Mutating a minibinder against TadA

An arginine on a helix of the target, the tRNA(Arg) A34 adenosine deaminase TadA from Actinomycetes, marks a site where charged side chains border a nonpolar patch.

Target sequence: MTADRTTVEHWLAEAIDLATTNVTRGGGPFGALVVRGTEVIARGVNRVTADLDPTAHAEVVAIRTACHTLGDFRLYGCTLISSCEPCPLCLSASLWSRLDRVVYAADRDDAAKAGFADSEFYDVLARPRDTWPLKVDQLRPGTESTPFTTWTTRLDRTDY

Starting 72-residue minibinder: MSLDEFEREFLARFDVAGDPAIDMMFITAIVLERRGGDSEEMAEMMNQFLNAPGFDDPDMRAAIREYAEEFQ

A model of the two together, with the target as the first chain:
Amino acid sequence: MTADRTTVEHWLAEAIDLATTNVTRGGGPFGALVVRGTEVIARGVNRVTADLDPTAHAEVVAIRTACHTLGDFRLYGCTLISSCEPCPLCLSASLWSRLDRVVYAADRDDAAKAGFADSEFYDVLARPRDTWPLKVDQLRPGTESTPFTTWTTRLDRTDY
Amino acid sequence: MSLDEFEREFLARFDVAGDPAIDMMFITAIVLERRGGDSEEMAEMMNQFLNAPGFDDPDMRAAIREYAEEFQ
């Protein structure tokens, strides 16, 4: 069931209010919900500074909480409602969790004006690797395939 | 008792300042109150959190239920 525009706007306003409240408590200005049908499954705010966890973006927190609440690492039928456009970290988390949809209010330019330019990583990732500010090297010690061959022999594995 | 007073006393009583689940509950409660939520909505929201991980302490659960019943 797809929620109507009025309901989605209400959820966006809630995510924005969560974000605003989080700032007053020392966190970053980001809030998110995971919803399914008409039900809010989970909420998240930025916890990067509170938890000393650079991956604890509001979207990631909401996704992780939704997975625990639903007992599944896949969020089929769920929509992420985000106060702000997801950066590449959060978009990738959204893809891995199998969300049906992402809806956001503020965009990457709005965030950049407040000093949050994580969406610049979209540009970094689109360029050739030798231009990246992060050096990424491959070295093959000879045993690098063993985890994968071990994985493929497990008949009881959960594919994902 | 105001939500702000309840939070301060709750965090001190249970020594849970900074706990992710507790913090999320109070942020949600603050937002609900700001948006004009009534005592029934507050109780429903708090009961959702009591059914989630991080709220196993029976004294903590009792304190949350008691506040939710007395809200407004």

That arginine is target R25, and the binder's second helix lies beside it. Each round mutates the parent, the best binder so far. All structures and outcomes here are computed, and none is measured.

1. What do D23→N, I27→S, R35→E and Q48→R do together? Prediction: They are expected to hurt binding badly. In the parent, D23 pairs with target R25 and R47, I27 rests on target T21, R25 and V45, and R35 pairs with target D17. The variant has no reliable placement, plausibly because it gives up both charge pairing and nonpolar contact.

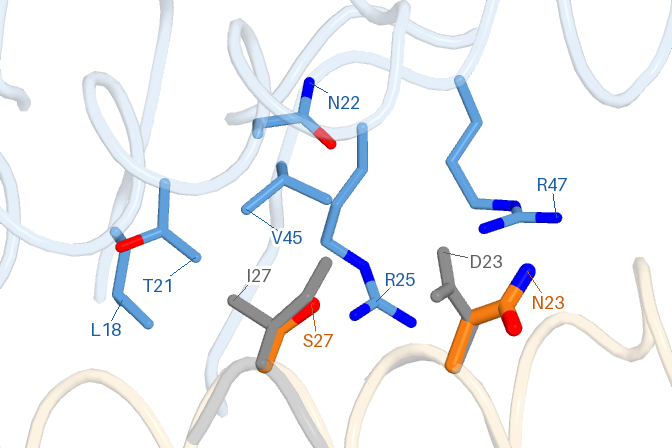
I27→S and D23→N on the parent's pose near target T21, R25 and R47, with old side chains gray, new ones orange and target residues blue. Throughout, dashed lines are the polar contacts of just the one model drawn; the description keeps to bonds found in a majority of the models.

2. How do E7→S, I30→M, R34→P and R35→A fare? Prediction: Predicted binding is far weaker, with no dependable docking. The salt bridges from E7 to target R25 and from R35 to target D17 become impossible, and proline may distort helix 2 where R34 hydrogen-bonds to target T21.

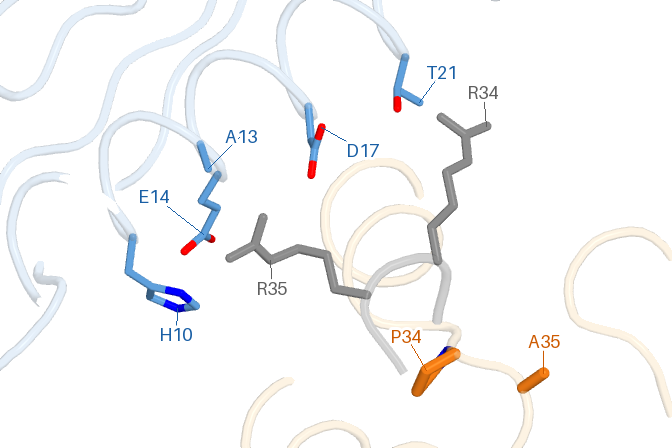
R35→A and R34→P on the parent's pose, near target D17 and T21.

3. What about I30→A with R35→M? Prediction: The pair brings a large predicted loss, and the binder finds no settled position. Alanine offers target T21 less surface than isoleucine does, while methionine lacks the charge to pair with target D17. Either could be responsible.

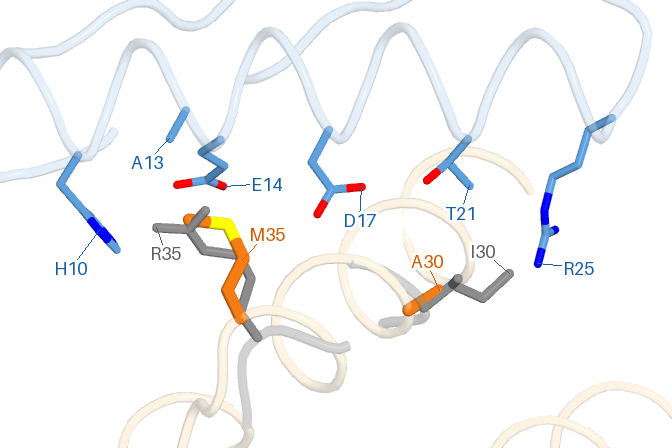
R35→M and I30→A with target D17, T21 and R25.

4. What follows from G18→L and R34→H? Prediction: They are predicted to diminish binding sharply, leaving the docking uncertain. Loop residue G18 makes a backbone hydrogen bond with target R47, in a geometry leucine may disfavor. Histidine may also fall short of target T21, which R34 reaches.

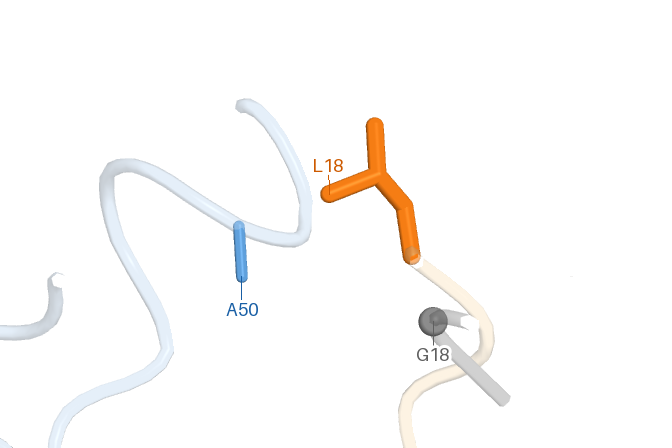
G18→L beside target A50.

5. How does the binder respond to G18→E, T28→Y, R34→N and Q48→F? Prediction: Predicted binding is weaker. Y28 hydrogen-bonds to target E14 and R43, and F48 leans on target I41. However, E18 only grazes target R47 and N34 lets go of target T21, so the lost hydrogen bonds may outweigh the additions.

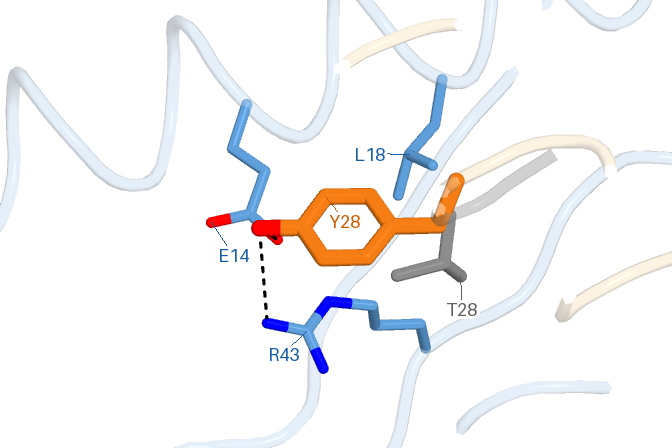
T28→Y with target E14, L18 and R43.

6. What happens with E7→I, D23→E, V31→E and R35→N? Prediction: This set is expected to reduce affinity greatly, and no clear binding arrangement emerges. V31 sits against target D17 and L18, where glutamate would probably be repelled. The charges that pair E7 with target R25 and R35 with target D17 also disappear.

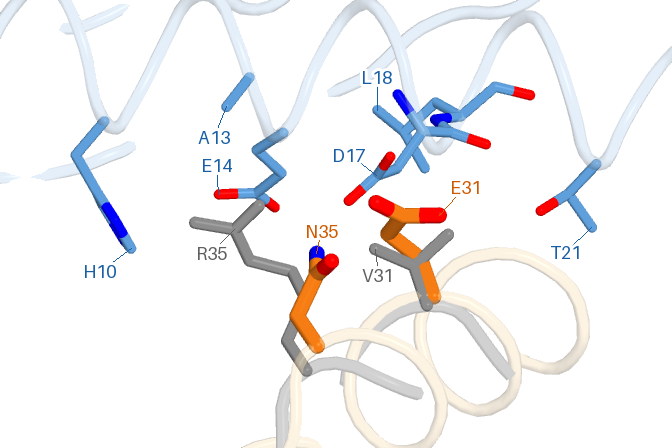
V31→E and R35→N on the parent's pose, near target D17 and L18.

7. Where do F26→K and R35→Q lead? Prediction: The predicted loss is large, and placement becomes unreliable. F26 brushes target R25, so lysine may bring like charges together, while neutral glutamine cannot keep the salt bridge to target D17.

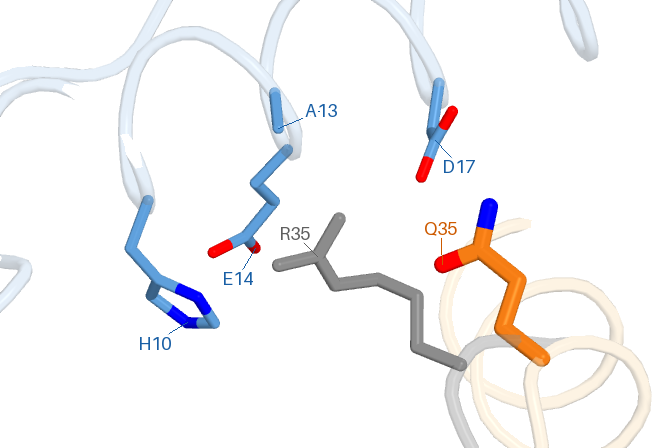
R35→Q on the parent's pose, near target E14 and D17.

8. And R34→K with R35→W? Prediction: Modelled binding is much weaker, without a convincing complex. Lysine may miss the hydrogen bond to target T21, and tryptophan puts uncharged bulk beside target D17. Every replacement of R35 accompanies a large predicted loss, which suggests its charge matters, though none is tested alone.

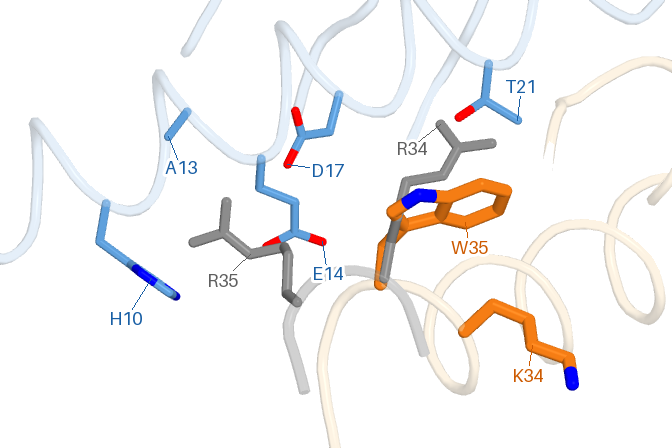
R35→W and R34→K on the parent's pose, near target D17 and T21.

9. What does I30→E do alone? Prediction: It is predicted to boost binding. Glutamate keeps isoleucine's contact with target T21 and adds a salt bridge to target R25. Its carbon stem apparently supplies the packing while its tip meets the positive charge. This variant becomes the parent.

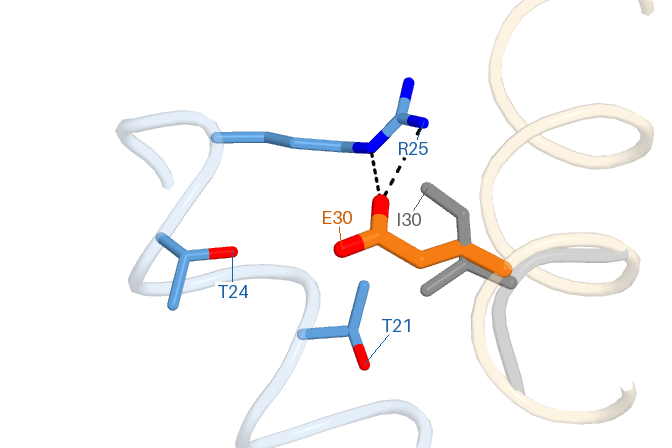
I30→E with target T21, T24 and R25.

10. How do F26→D and E30→Y compare with that parent? Prediction: They are expected to hurt severely, with no trustworthy placement. Tyrosine removes the salt bridge from E30 to target R25, and an aspartate at nearby binder position 26 seems unable to stand in for it.

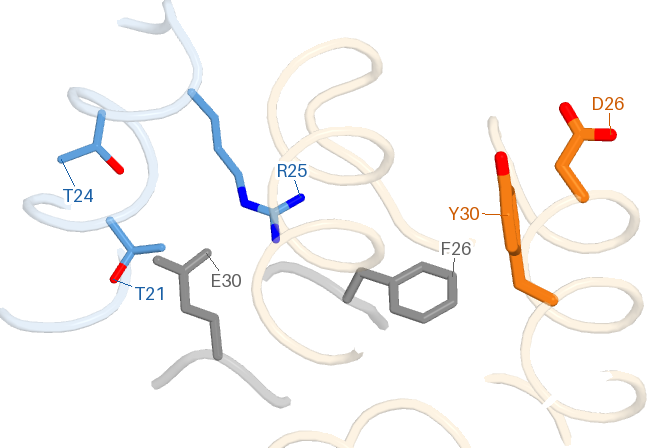
E30→Y and F26→D on the parent's pose, near target T21 and R25.

11. What comes of I27→W, E30→L, F49→M and A52→M? Prediction: Predicted affinity falls steeply, and the docking is unresolved. Tryptophan may be too large for the space I27 fills against target T21 and R25, and leucine cannot form E30's salt bridge. F49 and A52 have only glancing contacts to lose.

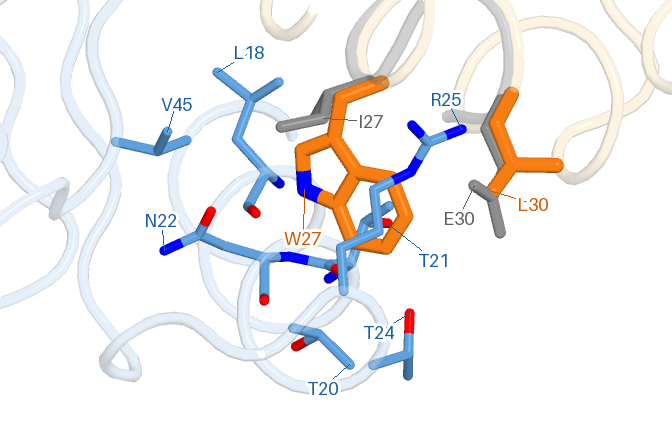
I27→W and E30→L on the parent's pose, near target T21, R25 and V45.

12. What is the effect of M24→I with T28→S? Prediction: The pair is expected to enhance affinity. I24 keeps methionine's contacts with target R43 and V45 but drops target L18 and G44, and S28 only skims target R43, where threonine rests. Binder I27 now reaches target N22, so more compact side chains may let the helix seat better. Both mutations carry forward.

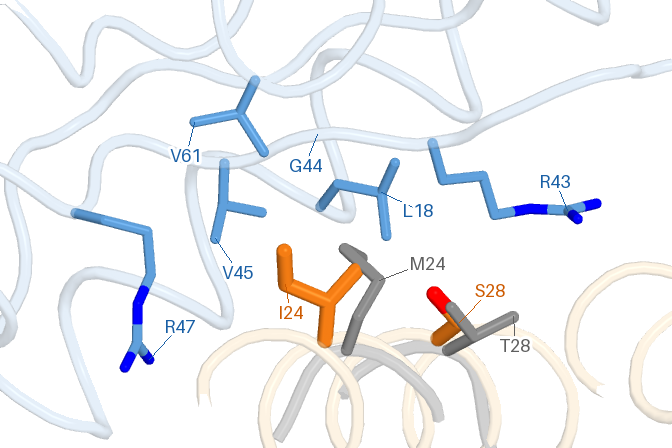
M24→I and T28→S with target L18, R43 and V45.

13. How do P20→D, Q48→M, N51→S and P53→F turn out? Prediction: They are predicted to diminish binding greatly. D20 puts a negative charge beside target D51, where proline packs, probably causing repulsion. M48 loses glutamine's hydrogen bonds to target I41 and R43, and F53 meets target T65 instead of H68. Binder G18 also loses its bond to target R47.

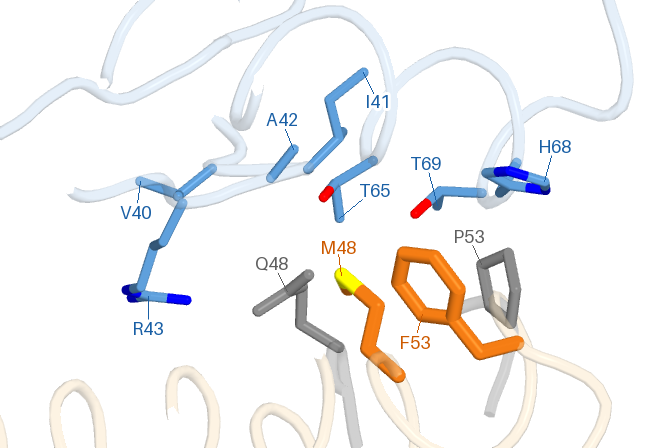
Q48→M and P53→F with target I41, R43, T65 and H68.

14. Does Q48→N alone change anything? Prediction: Predicted binding is about the same. The shorter amide hydrogen-bonds to the backbone of target V40 in place of glutamine's bonds to target I41 and R43, while binder V31 slips off target T21. The trade appears even, and the parent keeps Q48.

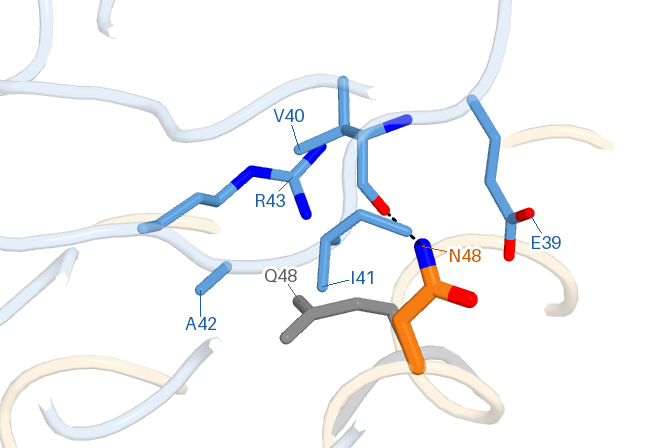
Q48→N with target V40, I41 and R43.

15. What about S2→T? Prediction: Expected affinity is essentially unchanged. Neither side chain makes lasting contact with the target from this loop at the start of the binder, and the parent stays.

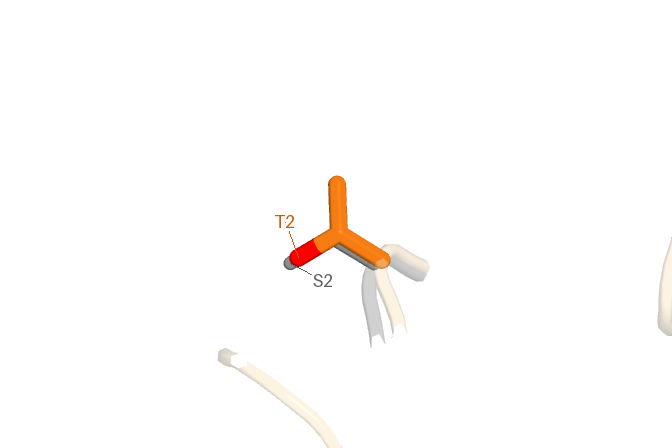
S2→T, with no target residue near enough to draw.

16. What do A12→E, E44→Q, Q48→N and N51→A bring? Prediction: They bring a predicted gain. N48, on helix 3, hydrogen-bonds to the backbone of target strand residues V40 and I41. E12 and Q44 make no stable target contact, and A51 grazes target T69 as asparagine does. Since Q48→N alone is neutral, the contacts do not fully explain the gain. All four mutations are kept.

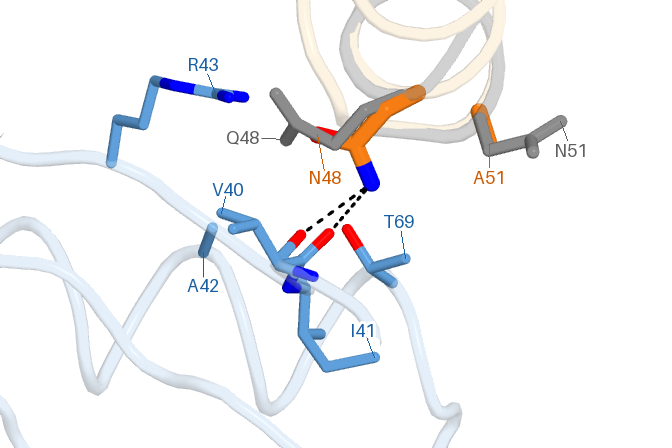
Q48→N and N51→A with target V40, I41 and T69.

17. How do N47→R and F49→E in helix 3 fare? Prediction: They are expected to reduce affinity. E49 keeps F49's contact with target R43 and adds a salt bridge and a hydrogen bond to its backbone, but binder I24 loses target V45. The new arginine holds no target contact. The aromatic ring may be worth more than the charge pair, though neither mutation is isolated.

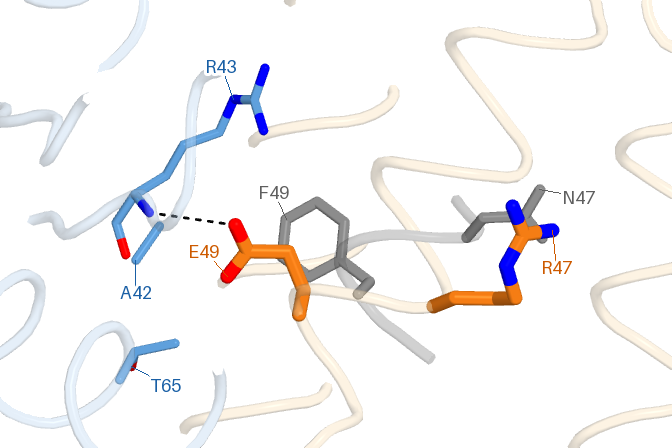
F49→E and N47→R with target A42, R43 and T65.

18. What does E30→W do alone? Prediction: Predicted binding is far weaker, with no credible docked position. Tryptophan cannot form the salt bridge to target R25. Because the starting design docks with an uncharged isoleucine here, crowding against target T21 probably contributes too.

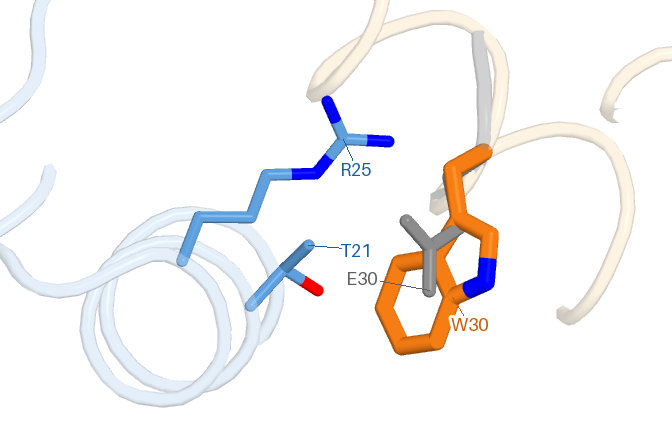
E30→W on the parent's pose, near target T21 and R25.

The best design comes from round 16, with far stronger predicted binding than the start. It carries A12→E, M24→I, T28→S, I30→E, E44→Q, Q48→N and N51→A.

Final sequence: MSLDEFEREFLERFDVAGDPAIDIMFISAEVLERRGGDSEEMAQMMNNFLAAPGFDDPDMRAAIREYAEEFQ

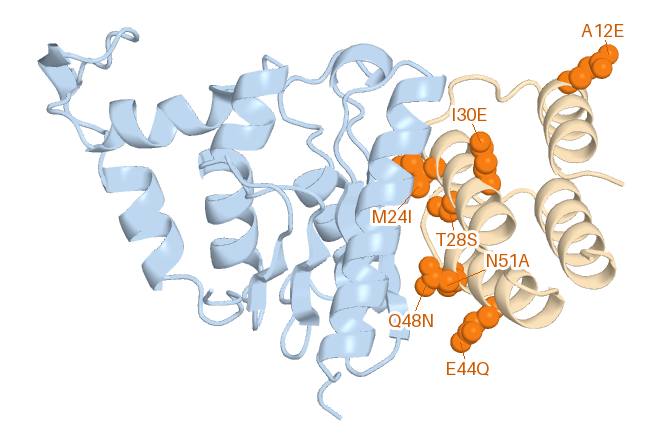
The final complex, with the target pale blue, the binder pale orange and side chains that differ from the start as orange spheres.

What does this target want from a binder? The predictions favor a helix with a compact nonpolar center, I24, I27 and V31, covering target L18, T21 and V45, with a small S28 alongside. Matching charges surround it: acidic E7 and E30 for target R25, D23 for target R47, and basic R35 for target D17. Of these, only E30 is supported by single mutations.

At the edges, the predictions favor keeping the hydrogen bonds of G18 to target R47 and R34 to target T21, an amide at binder position 48 for the target's strand backbone, and F49 against target R43. They disfavor bulky rings at binder positions 27 and 30, acids facing target D17 or D51, and proline at binder position 34, although most of these warnings rest on combined mutations.